Interviewer: What is the starting design, and how does it sit? The target is an RsbT co-antagonist protein RsbRD N-terminal domain-containing protein from Acidobacteriota.

Target sequence: MIALRLVQLIEDHSEELAEGLTKKLLSSERTRDLQRLPANELHERCHEIYRHLSEWLLTKTEHDVEVAYKALGARRAGQGISMAGLTWAILLTKEHLWSFLEWEGVHGGLHNVFGELELLRLLDQFFDRAVYYATDGYEEAISTRAA

Starting binder: ESELARIAREYGPVEAAFLLKAEITRRILRGESVSEEDVRRIFAKTPGSPGQKRLARIQLLFALRDLAENRGDPERVEEYENILREVAEELRSQ

Co-folded model of the target and the binder:
């Protein structure tokens, strides 16, 4: 069984996680072009992922993820966000969450090694596929515009 | 100087491990061949503290597991999963 307590813990801290990630993205050299996004779009995107994590990991199919992240990639291309900005935004979302889980492991959340390993594997798979589909959608959008 | 060494210098060991894992996943999804020897060599050059190296090792083992699964090798998948459980126990005790 997946460690659903950890998924709910992440969702319960979704506003804090989203605020921290937003600040990191706006201050990081690789993702600073995200400042060009409409007000609150970045924060709402960060919050949606953490708030609805159980849906992304357990309910949505791979096709659902593909459609959503291809659309995100295309949107970022249209907004003039760089491929690097798009890619690192997704990878920093994963890293920020990993740091949160590591801290919780020291203080009690990762004592169930087998349960935490399955969650870590699902998170790893989700974010890596998200990067793949987002970059694919970004490239498709750029290619379509040049045609 | 290799692309991995440049990435590790530019990003830091944890970020480099995540980027390298994402690249391996991309190659798997595109049907590109990826050898375990190449994956091991790339991750072996990841610098960092002992804790950062353990994190990179978890990313490596996930990549090796995914490669074994992609080629239909359930014995290797189980072998990597057993190693992952051992690594996770070491992290919990430290």
């Amino acid at each position: 069984m997946i460690a659903l307590r950890l998924v709910q813990l992440i969702e319960d801290h979704s506003e804090e996680l989203a605020e921290g990630l937003t600040k990191k993205l706006l201050s990081s050299e690789r993702t600073r072009d995200l400042q060009r996004l409409p007000a609150n779009e970045l924060h709402e995107r960060c919050h949606e992922i953490y708030r609805h994590l159980s849906e992304w990991l357990l309910t949505k199919t791979e096709h659902d993820v593909e459609v959503a992240y291809k659309a995100l990639g295309a949107r970022r291309a249209g907004q003039g966000i760089s491929m690097a900005g798009l890619t690192w935004a997704i990878l920093l979302t994963k890293e920020h969450l990993w740091s949160f889980l590591e801290w919780e492991g020291v203080h009690g959340g990762l004592h169930n090694v087998f349960g935490e390993l399955e969650l870590l594997r699902l998170l790893d798979q989700f974010f890596d596929r998200a990067v793949y589909y987002a970059t694919d959608g970004y490239e498709e959008a750029i290619s379509t515009r040049a045609a | 100087e290799s692309e991995l060494a440049r990435i590790a210098r530019e990003y830091g060991p944890v970020e480099a491990a995540f980027l390298l894992k994402a690249e391996i996943t991309r190659r798997i999804l595109r049907g590109e061949s990826v050898s375990e020897e190449d994956v091991r060599r790339i991750f072996a050059k990841t610098p960092g503290s002992p804790g950062q190296k353990r994190l990179a090792r978890i990313q490596l083992l996930f990549a090796l597991r995914d490669l074994a699964e992609n080629r239909g090798d359930p014995e290797r998948v189980e072998e990597y999963e057993n190693i992952l459980r051992e690594v996770a126990e070491e992290l919990r005790s430290q």

Designer: The helical minibinder rests mainly on its helices 2 and 4, which meet a largely helical target surface mixing hydrophobic and charged side chains. The structures, and every verdict on whether a mutation helps, harms or spares binding, are computed rather than measured.

Interviewer: Taking that design as the baseline, what do E23R, L55F and R76K do?

Designer: The modelled interaction gets much weaker. Binder position 55, in helix 4, touches target Trp98 as either leucine or phenylalanine, and the other two sites have no stable target contact before or after. Binder Phe18 gains target Leu91 while binder Arg30 loses target Tyr132, which hardly explains so large a drop.

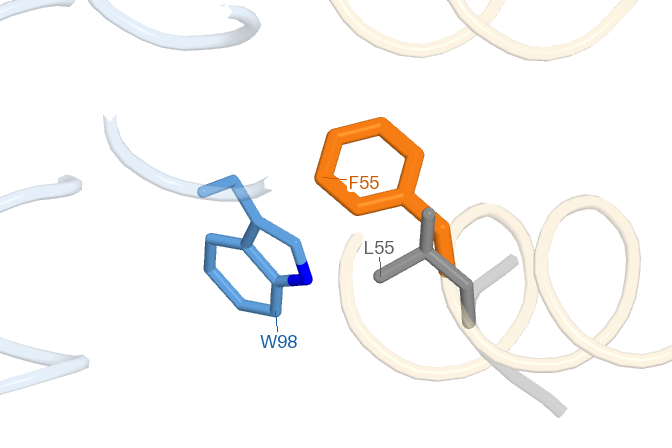
L55F beside target Trp98, with the old side chain gray, the new one orange and target residues blue. Dashes in these pictures mark polar contacts in a single prediction; the text follows the consensus of the predictions, so the two can differ.

Interviewer: And F18Y, Q59G and F62M?

Designer: Predicted affinity decreases sharply, and the binder cannot be placed reliably. In the baseline, its Phe18 in helix 2 lies against target Lys94, Glu95 and Trp98. From helix 4, Gln59 hydrogen-bonds to target Asp124, and Phe62 covers target Leu117, Leu120, Arg121 and Asp124. Glycine cannot make that bond, and flexible methionine may replace a flat ring poorly.

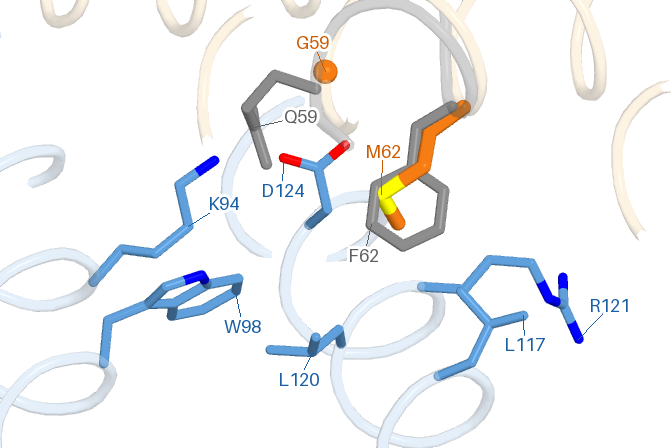
F62M and Q59G with target Lys94, Trp98, Leu117, Leu120, Arg121 and Asp124.

Interviewer: How about K21P, L55M and E89N?

Designer: They are predicted to be strongly deleterious, leaving the binding position uncertain. Binder Lys21 normally forms salt bridges with target Asp124 and Asp128; proline removes the charge and may distort helix 2. L55M also alters the contact with target Trp98, while binder Glu89, in helix 5, has no regular partner to lose.

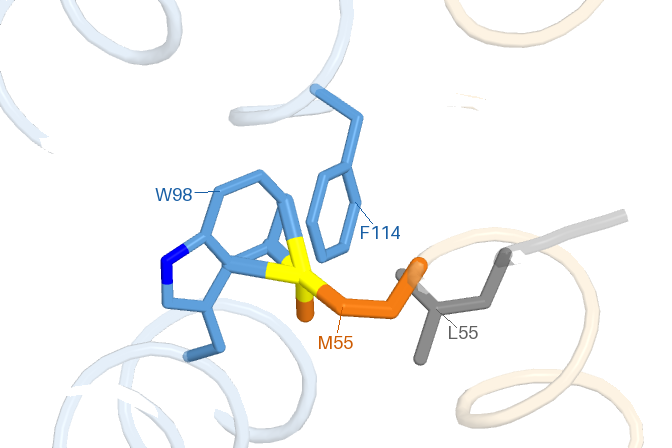
L55M with target Trp98 and Phe114.

Interviewer: What follows from Y11R, F18Y and K21L?

Designer: The modelled interface deteriorates badly, with no dependable placement. Binder Tyr11, in helix 1, ordinarily touches target Arg30 and Trp88, so arginine there could meet repulsion. Leucine at 21 cannot pair with the target's aspartates, and tyrosine at 18 adds a hydroxyl that may lack a partner.

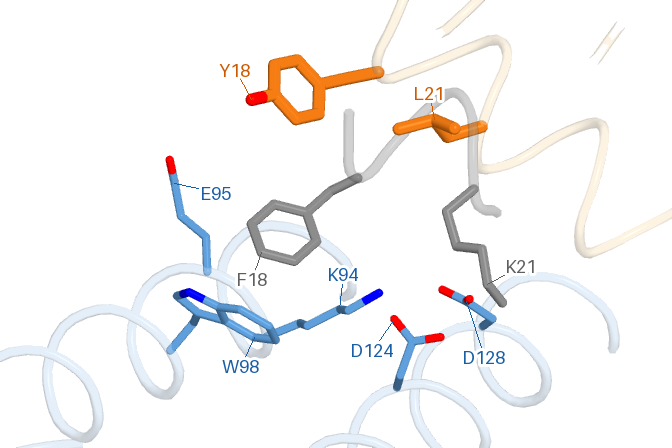
F18Y and K21L laid onto the baseline pose, with target Lys94, Glu95, Trp98, Asp124 and Asp128.

Interviewer: Suppose the variant carries Y11P, L29S and F62Y?

Designer: Predicted affinity decreases steeply, and the pose is unresolved. Proline removes the ring beside target Trp88. Serine shortens binder Leu29, whose side chain reaches from helix 2 to target Arg129 and Tyr132. Tyrosine at 62 might bury a hydroxyl near the target's leucines.

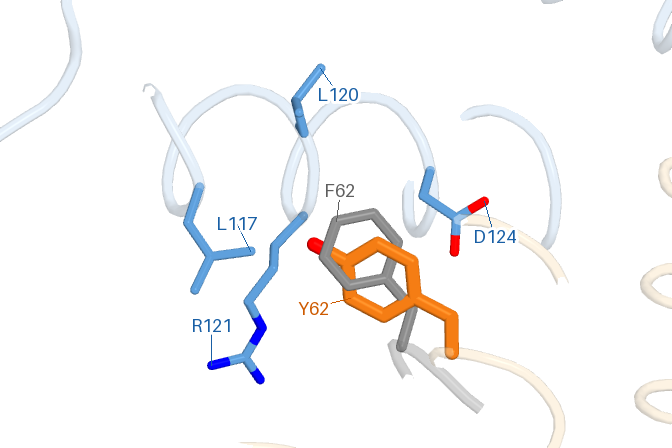
F62Y with target Leu117, Leu120, Arg121 and Asp124.

Interviewer: What about V14I, L55Y and Q59E?

Designer: The modelled interaction gets weaker. Binder Tyr55 leaves target Trp98 and hydrogen-bonds to target Glu102. Binder Glu59 trades the hydrogen bond to target Asp124 for a salt bridge with target Lys94, though it stays near that like-charged aspartate. In helix 2, V14I loses a faint contact with target Glu95. The new polar bonds may not repay these losses.

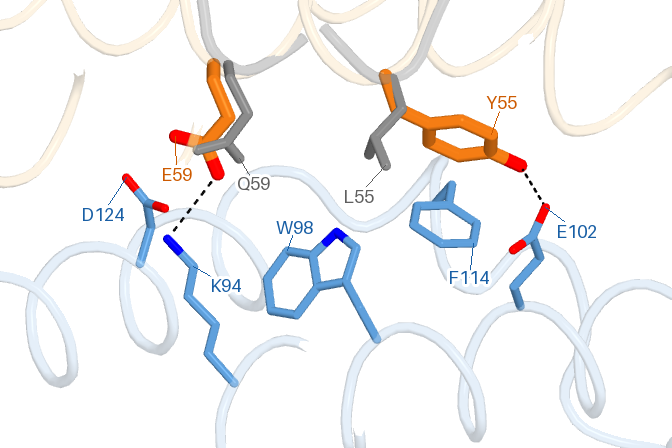
L55Y and Q59E with target Lys94, Trp98, Glu102, Phe114 and Asp124.

Interviewer: How do F18R, L19I and Q59H fare?

Designer: The combination is predicted to be highly deleterious, and no convincing arrangement emerges. Arginine replaces a ring with a positive charge near target Lys94. Isoleucine reshapes the helix 2 side chain that meets target Trp88 and Leu91, and histidine may miss the bond to target Asp124.

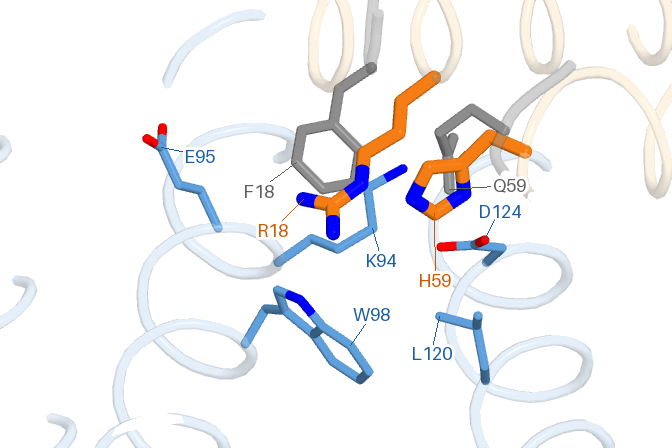
F18R and Q59H with target Lys94, Glu95, Trp98, Leu120 and Asp124.

Interviewer: And E10K, K21Y and A88P?

Designer: The modelled interaction gets far weaker, without a trustworthy pose. Tyrosine cannot supply lysine's salt bridges to the target's aspartates. E10K reverses a helix 1 charge that only grazes target Arg30. Binder Ala88 has no lasting target contact, but proline could disrupt helix 5.

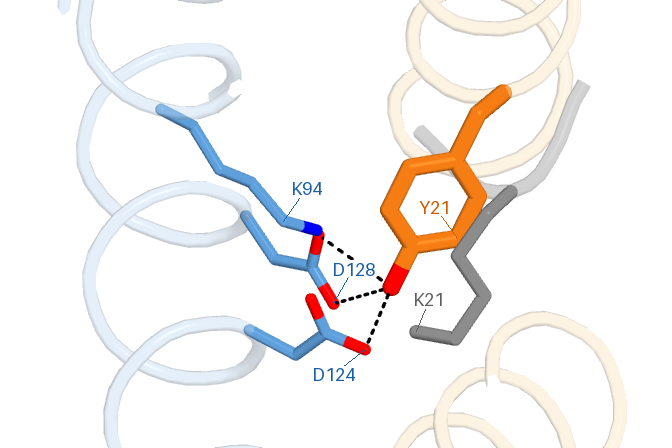
K21Y with target Lys94, Asp124 and Asp128.

Interviewer: What happens when K21L, L29S and F62Y come together?

Designer: Predicted affinity decreases greatly, and the binder's position is in doubt. The variant gives up the charge facing target Asp124 and Asp128, shrinks the side chain against target Tyr132 and makes the ring by target Leu120 more polar. Each mutation has accompanied a large loss before, but never alone.

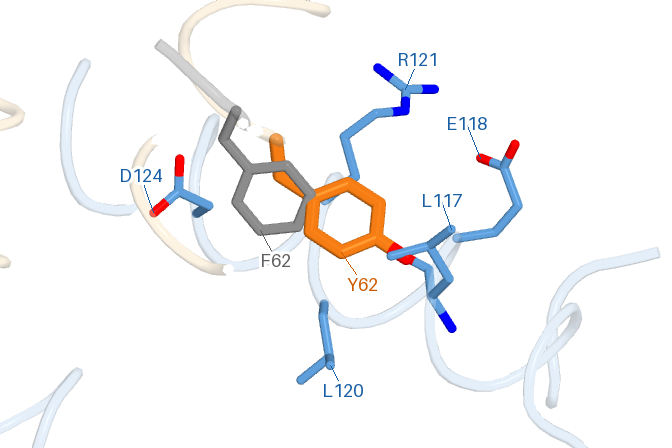
F62Y laid onto the baseline pose, with target Leu117, Glu118, Leu120, Arg121 and Asp124.

Interviewer: What of Y11R, T25I and F62Y?

Designer: The modelled interface deteriorates severely, with no reliable fit. Binder Thr25, in helix 2, donates a hydrogen bond to target Asp128, which isoleucine's side chain cannot do. The possible repulsion at 11 and the extra hydroxyl at 62 could contribute too.

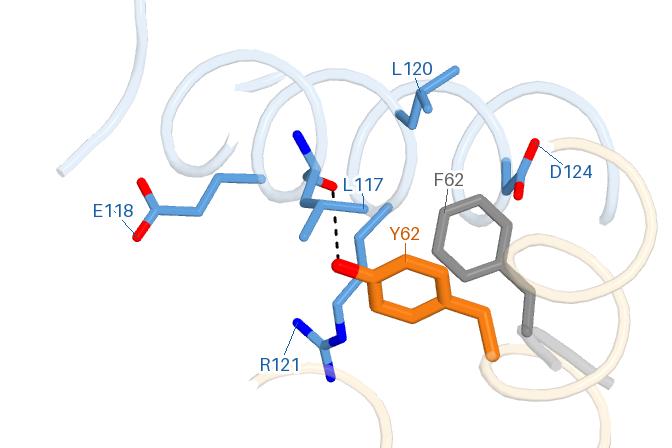
F62Y with target Leu117, Glu118, Leu120, Arg121 and Asp124.

Interviewer: How does the baseline take E10K, V14T and L29A?

Designer: The modelled interaction gets much weaker. Binder Ala29 still touches target Tyr132 but no longer reaches target Arg129, and binder Arg30 loses that tyrosine. Binder Lys10 leaves target Arg30, while Thr14 settles against target Glu95. Thinner coverage at the end of helix 2 is one plausible cause.

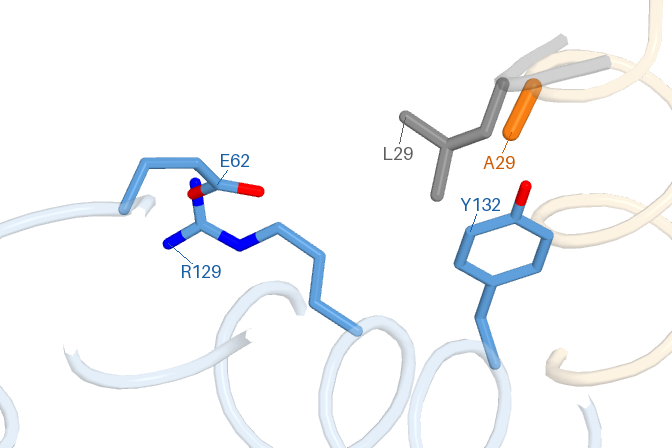
L29A with target Glu62, Arg129 and Tyr132.

Interviewer: And E10K with F18R and R92P?

Designer: They are predicted to be very deleterious, and the placement is unclear. Arginine at 18 again removes the ring beside target Trp98, while lysine at 10 may repel target Arg30. Binder Arg92 merely brushes target His111, so proline may matter more by unsettling the end of helix 5.

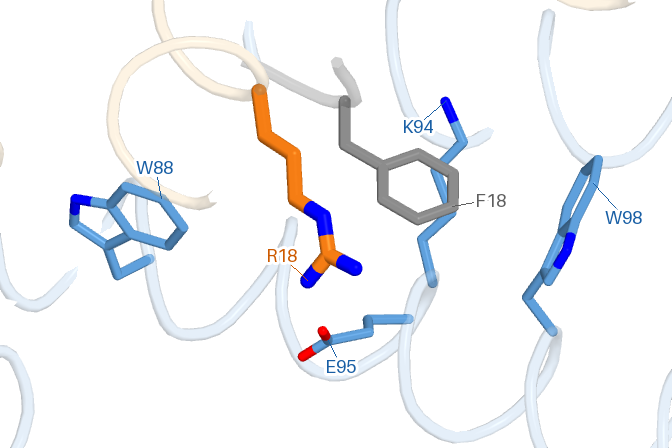
F18R laid onto the baseline pose, with target Trp88, Lys94, Glu95 and Trp98.

Interviewer: What do R26N, L29T and F62L bring?

Designer: Predicted affinity decreases substantially. In helix 2, binder positions 26 and 29 both keep touching target Tyr132, and Thr29 hydrogen-bonds to target Arg129. Binder Leu62, however, retains only target Asp124, losing Leu117, Leu120 and Arg121. That suggests leucine is too small for this patch, although the mutation is not isolated.

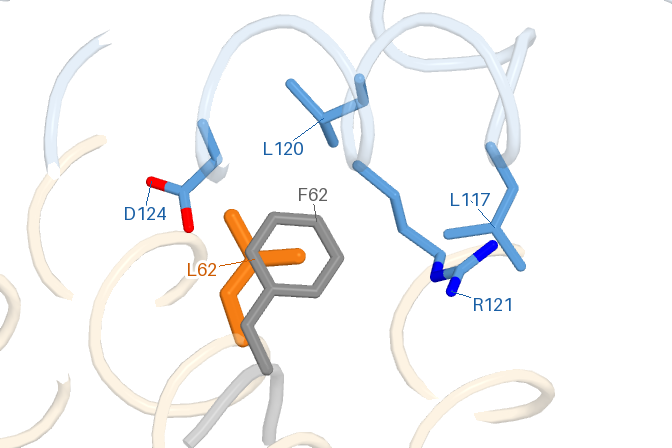
F62L with target Leu117, Leu120, Arg121 and Asp124.

Interviewer: How about K45P, P47I and K53A?

Designer: The modelled interface improves, and this variant becomes the baseline. These sites lie in helix 3, the following loop and helix 4, and none contacts the target consistently before or after. Elsewhere, binder Leu55 gains target Glu102 and binder Arg85 gains target Leu117. The mutations may adjust how the helices sit, but the contacts do not establish that.

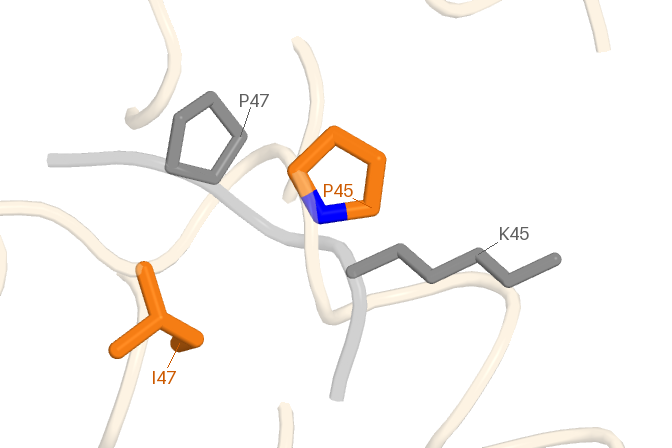
K45P and P47I, with no target residue close enough to be drawn.

Interviewer: On that baseline, what do L20A, Q59E and L84S do?

Designer: Predicted affinity increases, so these are carried forward too. Binder Gln59, by now hydrogen-bonded to target Lys94 and Asp124, becomes a glutamate that forms a salt bridge with the lysine, despite the nearby aspartate. L84S loosens helix 5's contact with target Leu117, which binder Glu81 loses and Ile58 gains. Position 20, in helix 2, remains without a target partner. The salt bridge may help, but it also appeared in a weaker variant with V14I and L55Y, so it cannot take the credit alone.

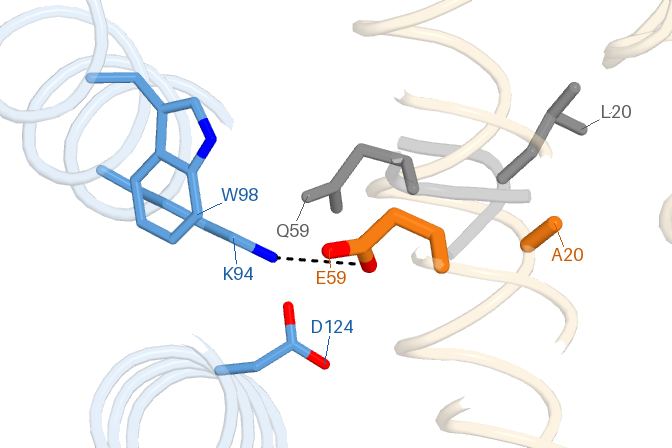
Q59E and L20A with target Lys94, Trp98 and Asp124.

Interviewer: And L29W, R30V and R65W?

Designer: The modelled interaction gets weaker, so the baseline stays. Binder Trp29 and Val30 preserve their predecessors' contacts around target Tyr132. In helix 4, Trp65 still touches target Arg121 without the like-charge pairing, and binder Glu69 and Asp66 gain salt bridges to that arginine. Target Leu117 loses binder Ile58 but gains Val87. These mostly favorable-looking contacts do not explain the decline.

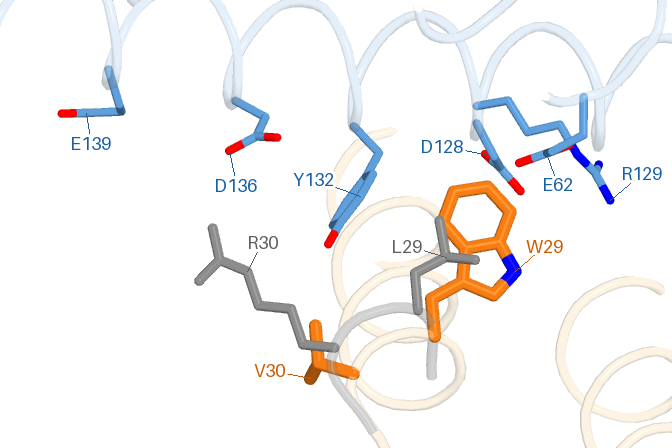
L29W and R30V with target Glu62, Asp128, Arg129, Tyr132, Asp136 and Glu139.

Interviewer: Which design comes out best overall?

Designer: The one carrying L20A, K45P, P47I, K53A, Q59E and L84S. Its interface is confidently modelled, and its predicted affinity exceeds the starting design's.

Final binder: ESELARIAREYGPVEAAFLAKAEITRRILRGESVSEEDVRRIFAPTIGSPGQARLARIELLFALRDLAENRGDPERVEEYENISREVAEELRSQ

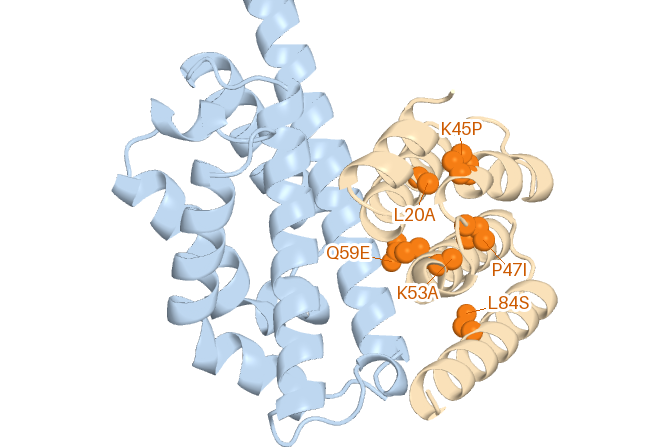
The whole final complex, with the target pale blue, the binder pale orange and side chains that differ from the start as orange spheres.

Interviewer: What does this target want from a binder?

Designer: The predictions favor hydrophobic coverage interspersed with matched polar groups. On helix 2, that means phenylalanine at 18 against target Lys94 and Glu95, leucine at 19 against target Trp88 and Leu91, and leucine at 29 against target Arg129 and Tyr132. Lysine at 21 pairs with target Asp124 and Asp128, and threonine at 25 bonds to the latter.

On helix 4, they favor leucine at 55 by target Trp98 and Phe114, and phenylalanine at 62 across target Leu117, Leu120 and Arg121. Glutamate at 59 can pair with target Lys94, though its value may depend on context.

They disfavor variants that remove the charge at 21, replace the rings at 11, 18 or 62, or shrink position 29. Proline at 11, 21, 88 or 92 also accompanies large predicted losses. Since mutations always come in groups, these preferences are inferences about individual positions.